The target was a tetratricopeptide repeat protein from Clostridium.

Target sequence: MLYKFSVTAKVLLEKTLNKSNINHLDDDIIFLLASSYEANGSKTKATENYDKYILNYNEGSYIQEAYYRAALLYKDININKGKEYANKIIINYPNSIYNNNYVKEIMKL

Starting minibinder sequence: MIPATITVRRLDDDRLLFTATADSGETASATLTRDGRVRFNEPRTALVLRAAYAAILLLLRDGYEPRYDRDEDGRPIIVAEPAPD

In silico complex, binder last:
């Protein structure tokens, strides 16, 4: 591969080839930020970014995990929001690995 | 995040290289510059994101507030500024 060929040209070519998936373009970065804030213990910034992900990238590759992580975080902050997100997993993604005992326990609170 | 071994190497006075190595031996990297910018050194895969994750965690621990932005060429970057007082 002519890898020293400009990174900008390669990125532009890849974006041109994937234009039909506009809603997925930067969702990985928003998810990365949310998960980084969560790992840092910054729950408010983490939920803000998970909420942003869910609002803007409802067909994104990380949508199921975003619902899951946000539901767990909101359990101790705003239980009604936690239940809302847990319910999205149960109803929209019943066969997901994220439809697990933690999600089901949130619904019982 | 996928599991990976993270190594950090100082490239020069301005740059740190974060390399993620998967259990398979595959590697990917991200670069943190002194101005608080994180650049993805390869097309974004789970492993590239794992490397960037380590850089972002370092920035957060140092009191910076990272955000998504795009550089002058339209490439996605993370830009971190000191958190507001």
């Amino acid at each position: 591969m002519l890898y020293k060929f400009s990174v900008t040209a390669k990125v532009l070519l890849e974006k041109t080839l994937n234009k039909s998936n506009i809603n997925h373009l930067d969702d990985d970065i928003i998810f990365l930020l949310a998960s980084s804030y969560e790992a840092n213990g910054s729950k408010t910034k983490a939920t803000e970014n998970y909420d942003k992900y869910i609002l803007n990238y409802n067909e994104g590759s990380y949508i199921q995990e975003a619902y899951y992580r946000a539901a767990l975080l909101y359990k101790d902050i705003n239980i009604n929001k936690g239940k809302e997100y847990a319910n999205k997993i149960i109803i929209n993604y019943p066969n997901s690995i994220y439809n697990n005992n933690y999600v089901k326990e949130i619904m019982k609170l | 995040m996928i599991p990976a071994t993270i190594t950090v190497r100082r490239l020069d006075d301005d740059r740190l290289l974060f390399t993620a190595t998967a259990d398979s031996g595959e590697t990917a990297s991200a670069t943190l510059t002194r101005d608080g910018r994180v650049r993805f050194n390869e097309p974004r895969t789970a492993l590239v994101l794992r490397a960037a994750y380590a850089a972002i965690l370092l920035l957060l621990r140092d009191g910076y507030e990272p955000r998504y932005d795009r550089d002058e060429d339209g490439r996605p970057i993370i830009v971190a500024e000191p958190a507001p007082d």

All structures and binding outcomes described here were computed, and none was measured.

## Trial 1: L49R and L60V

Both mutations fell in the binder's helix, where Leu49 rested against target Asp28, and Leu60 against target Ser36, Tyr37 and Asn40. The result was a large predicted loss, and the starting design remained the parent. No reliable pose emerged. Arginine may suit a packing position poorly, or valine may be too short, but the pair could not separate these explanations.

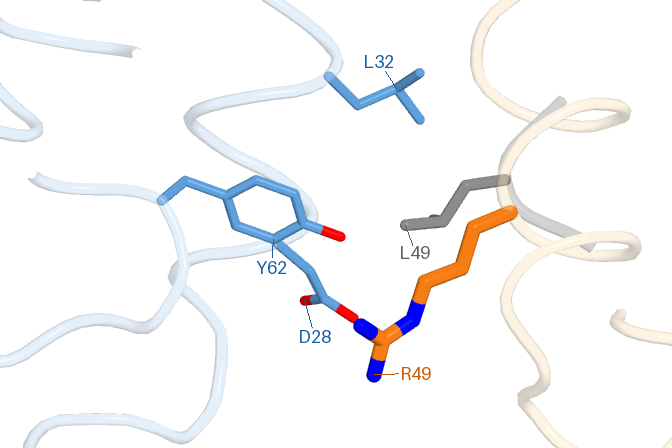
L49R on the parent's pose near target Asp28, Leu32 and Tyr62, with the old side chain gray, the new orange and the target's residues blue. Dashes in these pictures mark polar contacts in a single prediction; the text follows the consensus of the predictions, so the two can differ.

## Trial 2: E65D and Y68R

On the binder's fifth strand, Glu65 formed a salt bridge with target Lys45, while Tyr68 hydrogen-bonded to target Asp26 and touched Ile29 and Ile30. The model found the variant far less likely to bind and could not place it reliably. Aspartate keeps the charge with less reach, and arginine brings charge to a partly greasy patch, so either could have hurt.

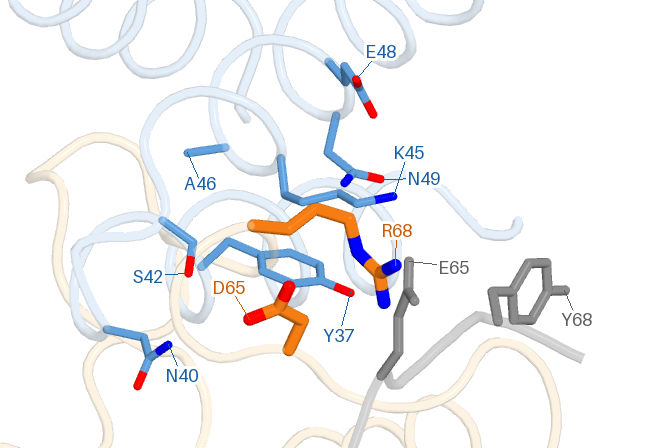
E65D and Y68R on the parent's pose, with target residues including Tyr37, Asn40 and Lys45.

## Trial 3: R44P and E65T

Binder Arg44, in a loop, paired with target Asp26 and Asp28, as binder Glu65 did with target Lys45. Replacing both brought a large predicted loss and an uncertain pose. Neither new side chain can form a salt bridge, a plausible cause, and proline may also have distorted the loop.

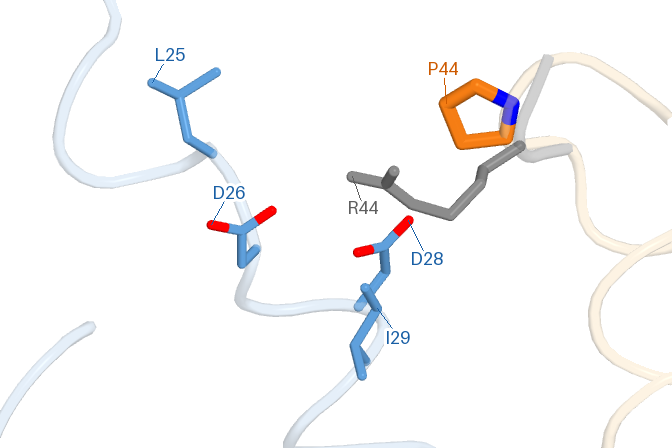
R44P on the parent's pose near target Asp26, Asp28 and Ile29.

## Trial 4: L57F and R70K

The binder's helical Leu57 touched target Ser36, and its fifth-strand Arg70 formed a salt bridge with target Asp26. Predicted binding fell sharply, leaving no dependable structure. Perhaps the ring crowded the helix face, or lysine could not reproduce arginine's geometry.

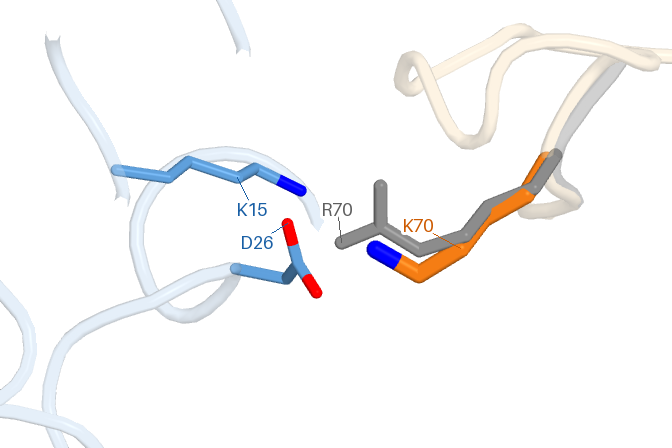
R70K on the parent's pose near target Lys15 and Asp26.

## Trial 5: R44K and Y68V

Binder Arg44 and Tyr68 each made a polar contact with target Asp26 and leaned on target Ile29. By the model, this variant was much less likely to bind. Its placement was unresolved, but losing the ring, or arginine's broad hydrogen-bonding head, could have loosened that shared patch.

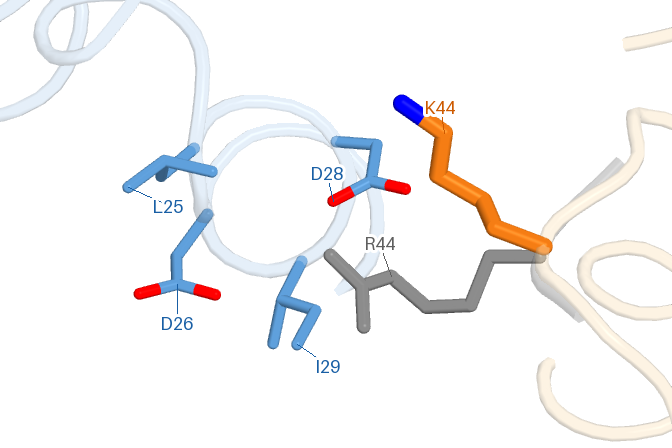
R44K on the parent's pose near target Asp26, Asp28 and Ile29.

## Trial 6: Y53A and Y68T

Tyr53 on the binder's helix covered target Leu32 and Ser36, while binder Tyr68 covered target Asp26, Ile29 and Ile30. A predicted loss followed, with no trustworthy pose. Trading two rings for small side chains probably left too little surface to bury.

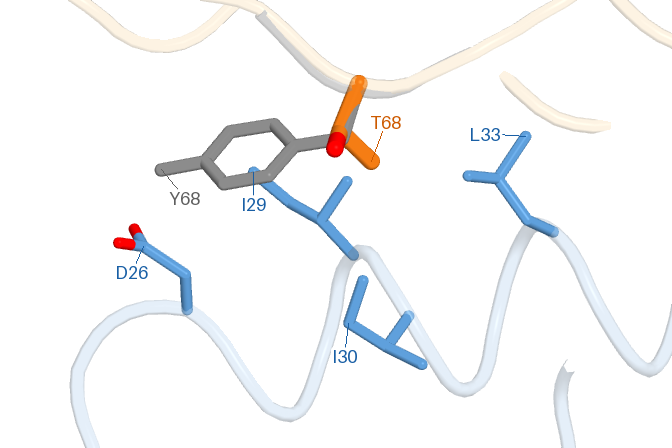
Y68T on the parent's pose near target Asp26, Ile29, Ile30 and Leu33.

## Trial 7: L60F and Y68F

Binder Leu60 lay against target Ser36, Tyr37 and Asn40, and binder Tyr68 hydrogen-bonded to target Asp26. The pair gave a predicted gain and became the parent. In a different pose, Phe60 kept the same partners, while Phe68 gave up the hydrogen bond and met target Leu25 and Ile29. Fuller hydrophobic packing may explain the gain, though neither mutation was tested alone.

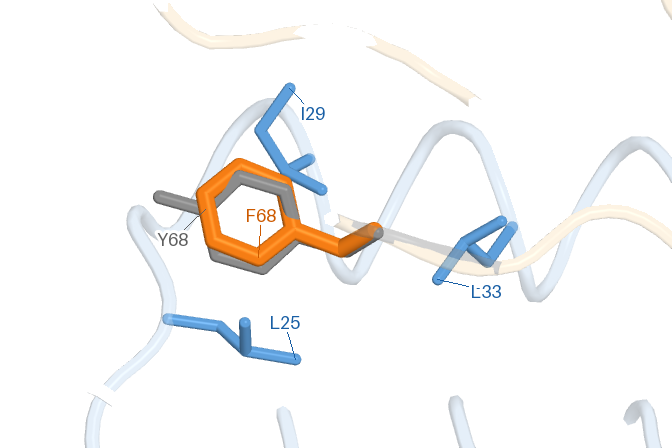
Y68F near target Leu25, Ile29 and Leu33, with the old binder laid onto the new pose.

## Trial 8: R75E

Arg75, on the binder's sixth strand, had no lasting contact with the target. Reversing its charge made the design more likely to bind, by the model, and the mutation was kept. Glu75 found no partner either, but the pose shifted: binder Asp62 hydrogen-bonded to target Tyr3, binder Pro76 met target Ile29, and binder Phe68 traded target Leu25 for Asp26. The effect was presumably indirect.

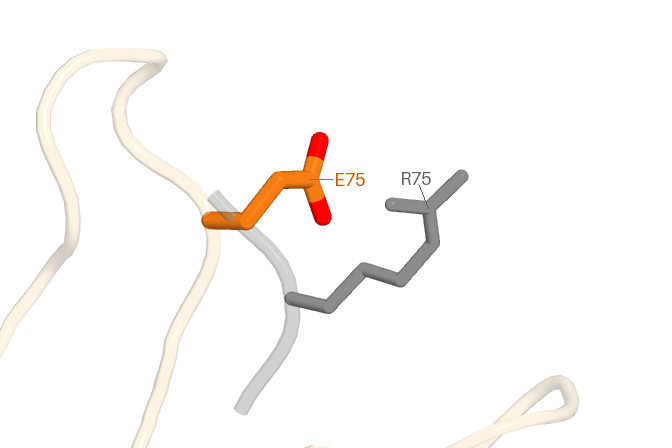
R75E, with no target residue near enough to draw.

## Trial 9: D13W and E65Q

The binder's loop residue Asp13 had no regular target partner, whereas its Glu65 paired with target Lys45. This trial produced a predicted loss. Trp13 remained unengaged, Gln65 lay against target Tyr37 without the salt bridge, and binder Met1 lost its contacts with target Phe31 and Glu65. Every replacement of binder Glu65 accompanied a loss, suggesting that both charge and reach mattered, although each came with another mutation.

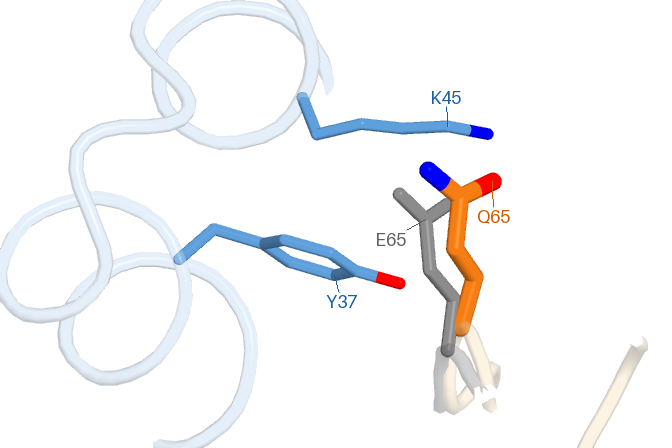
E65Q near target Tyr37 and Lys45, with the old binder laid onto the new pose.

## Trial 10: R37I and L49I

Binder Arg37, on the fourth strand, made no persistent contact, and binder Leu49 touched target Asp28 and Tyr62. The model rated the variant more likely to bind, so both mutations were carried forward. Ile37 stayed out of contact, while Ile49 kept target Asp28 and exchanged Tyr62 for Leu32. Contacts with target Tyr3 disappeared. Branched isoleucine may fit well against Leu32, but R37I could also have contributed.

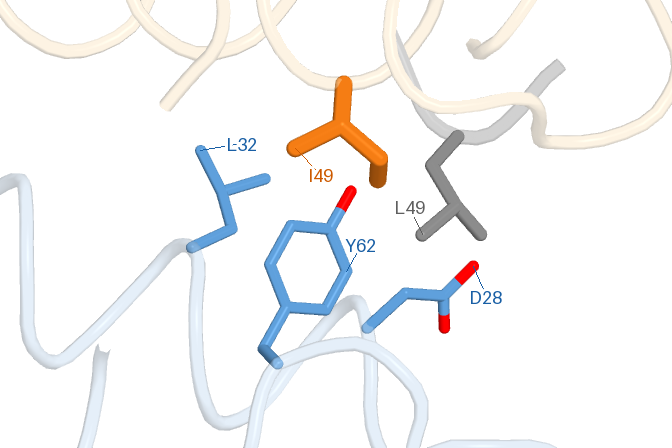
L49I near target Asp28, Leu32 and Tyr62.

## Trial 11: I56V and I78G

The binder's helical Ile56 pressed on target Leu32 and Ser36, and its sixth-strand Ile78 grazed target Ile29 and Leu33. The predicted loss was large. Val56 only brushed Ser36, Gly78 made no lasting contact, and binder Pro66 left target Tyr37. Shrinking both side chains probably hollowed the interface, and glycine may have destabilized the strand.

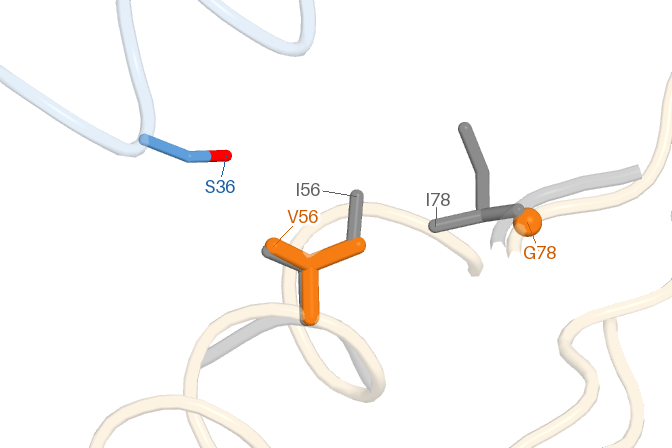
I56V and I78G with target Ser36, the old binder laid onto the new pose.

## Trial 12: Y53I

Binder Tyr53 now spanned target Leu32, Ser35, Ser36 and Ala39. Predicted binding was essentially unchanged, and the parent was retained. Ile53 touched the same residues only lightly. The shifted binder reached target Leu2, Ser6 and Val7, which may have offset weaker packing around target Ile29 and Leu32.

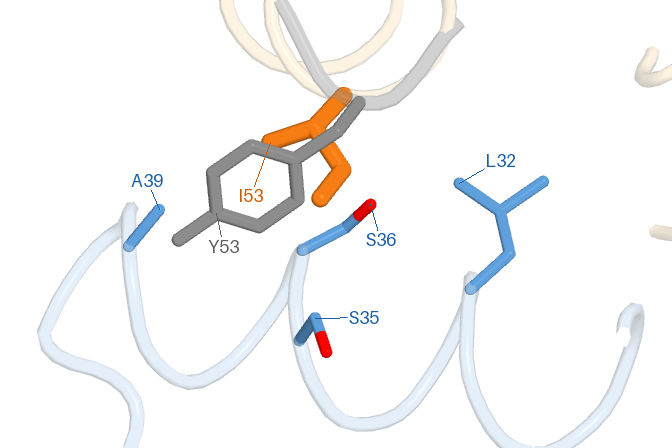
Y53I near target Leu32, Ser35, Ser36 and Ala39, with the old binder laid onto the new pose.

## Trial 13: F40S and L57M

Phe40, on the binder's fourth strand, sat on target Ile29 and Leu32, while binder Leu57 skimmed target Ser36 and Ala39. The variant was far less likely to bind, by the model, and had no credible pose. Small, polar serine is a poor cover for two hydrophobic residues, making F40S the likelier cause, though it was not isolated.

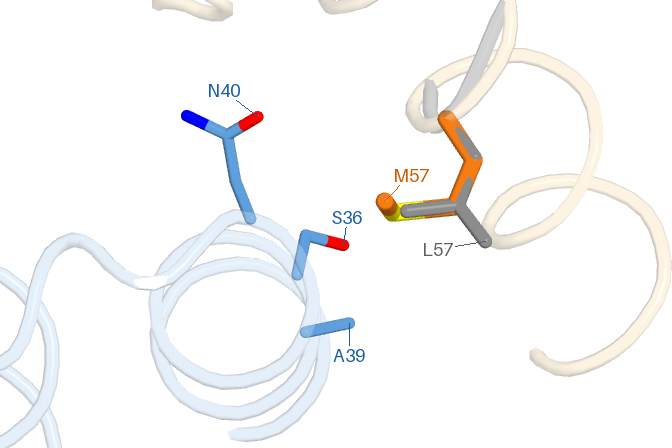
L57M on the parent's pose near target Ser36, Ala39 and Asn40.

## Trial 14: I49Q

Binder Ile49 nestled against target Asp28 and Leu32. This mutation alone caused a large predicted loss and left the pose undetermined. Burying an amide is costly without hydrogen-bond partners, so the position probably needs a hydrophobic side chain. That would fit leucine and isoleucine being accepted, and the earlier loss involving arginine.

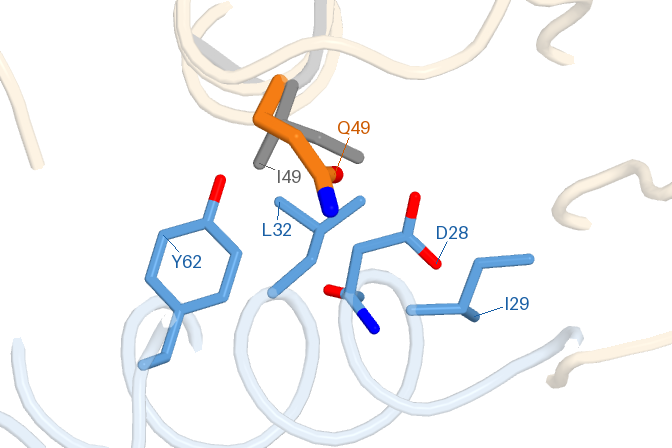
I49Q on the parent's pose near target Asp28, Ile29, Leu32 and Tyr62.

## Trial 15: F40Y and F68H

Binder Phe40 contacted target Ile29 and Leu32, and binder Phe68 contacted target Asp26 and Ile29. Making both rings more polar led to a steep predicted loss. Tyr40 kept only a faint hold on its partners, while His68 lay against target Leu25 and Ile29. The patch around Ile29 seems to prefer nonpolar rings, though the blame could not be divided.

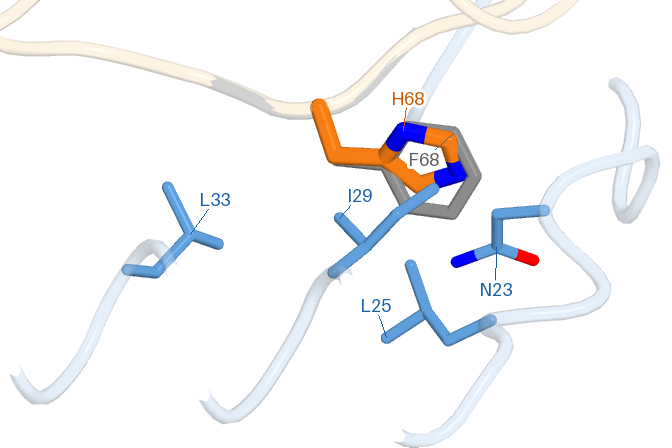
F68H near target Asn23, Leu25, Ile29 and Leu33, with the old binder laid onto the new pose.

## Trial 16: R10P and L58M

Neither Arg10 on the binder's first strand nor Leu58 on its helix consistently touched the target. Together the mutations yielded a predicted gain and a new parent. Pro10 just reached target Leu2, and Met58 target Phe5. As the pose shifted, binder Leu32 met target Val7, and binder Arg34 hydrogen-bonded to the backbone of target Ser6 and Thr8, while binder Arg70 lost its salt bridge to target Asp26. Engaging the target's N-terminal loop may have helped, although similar contacts brought no net gain in trial 12.

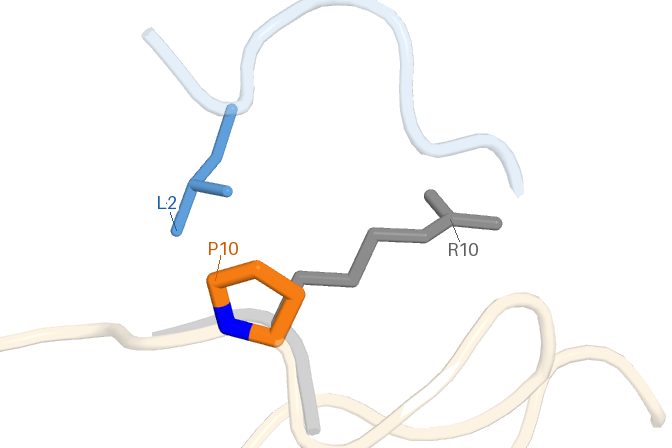
R10P near target Leu2, with the old binder laid onto the new pose.

## Trial 17: D14R

Asp14, in a binder loop, lightly touched target Phe5. The variant was about as likely to bind as the parent, by the model, and was not adopted. Arg14 had no stable partner. The binder regained the salt bridge from its Arg70 to target Asp26 but lost packing on target Phe5 and Val7, changes that may have cancelled out.

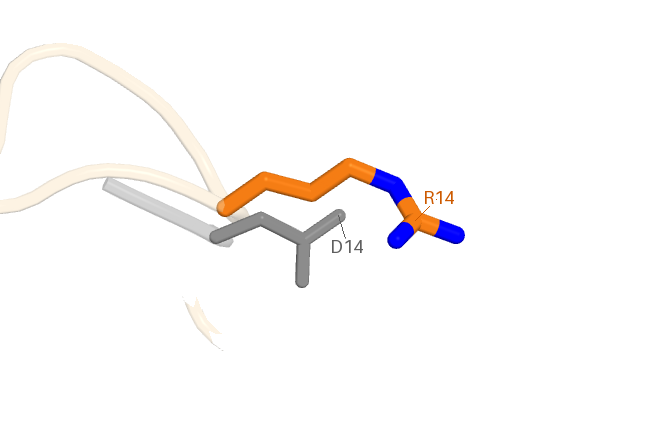
D14R, with the old binder laid onto the new pose and no target residue near enough to draw.

## What the predictions favor

The best design came from trial 16. It carried R10P, R37I, L49I, L58M, L60F, Y68F and R75E, and was far more likely to bind than the starting design, by the model.

Final sequence: MIPATITVRPLDDDRLLFTATADSGETASATLTRDGIVRFNEPRTALVIRAAYAAILMLFRDGYEPRFDRDEDGEPIIVAEPAPD

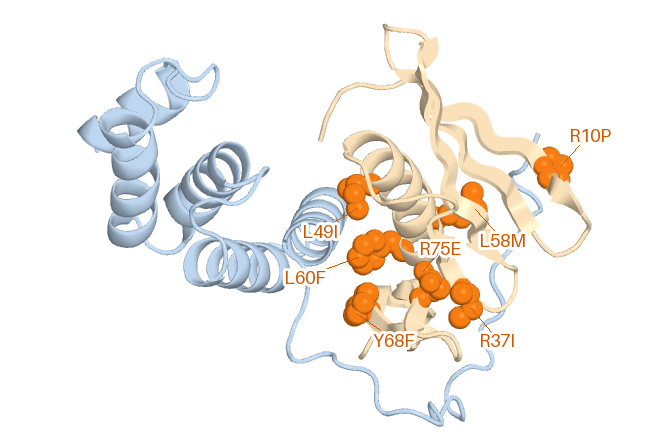
The final complex, with the target pale blue, the binder pale orange and side chains that differ from the start as orange spheres.

The predictions favored nonpolar cover for the target helix running through Ile29, Leu32, Ser36 and Tyr37. On the binder, that meant phenylalanine at 40, 60 and 68 and isoleucine at 49 and 56, with the cleanest evidence at 49. Position 53 accepted either tyrosine or isoleucine.

Around this core, they favored binder Arg44 facing target Asp26 and Asp28, and binder Glu65 facing target Lys45. The target's N-terminal loop offered further grip, through packing by binder Leu16, Leu32 and Leu59 and hydrogen bonds from binder Arg34, Arg61, Asp62 and Tyr64 to its backbone. The changes to avoid, judging mostly from paired mutations, were shrinking the core side chains, making them polar, and shortening or neutralizing the charged residues at binder positions 44 and 65.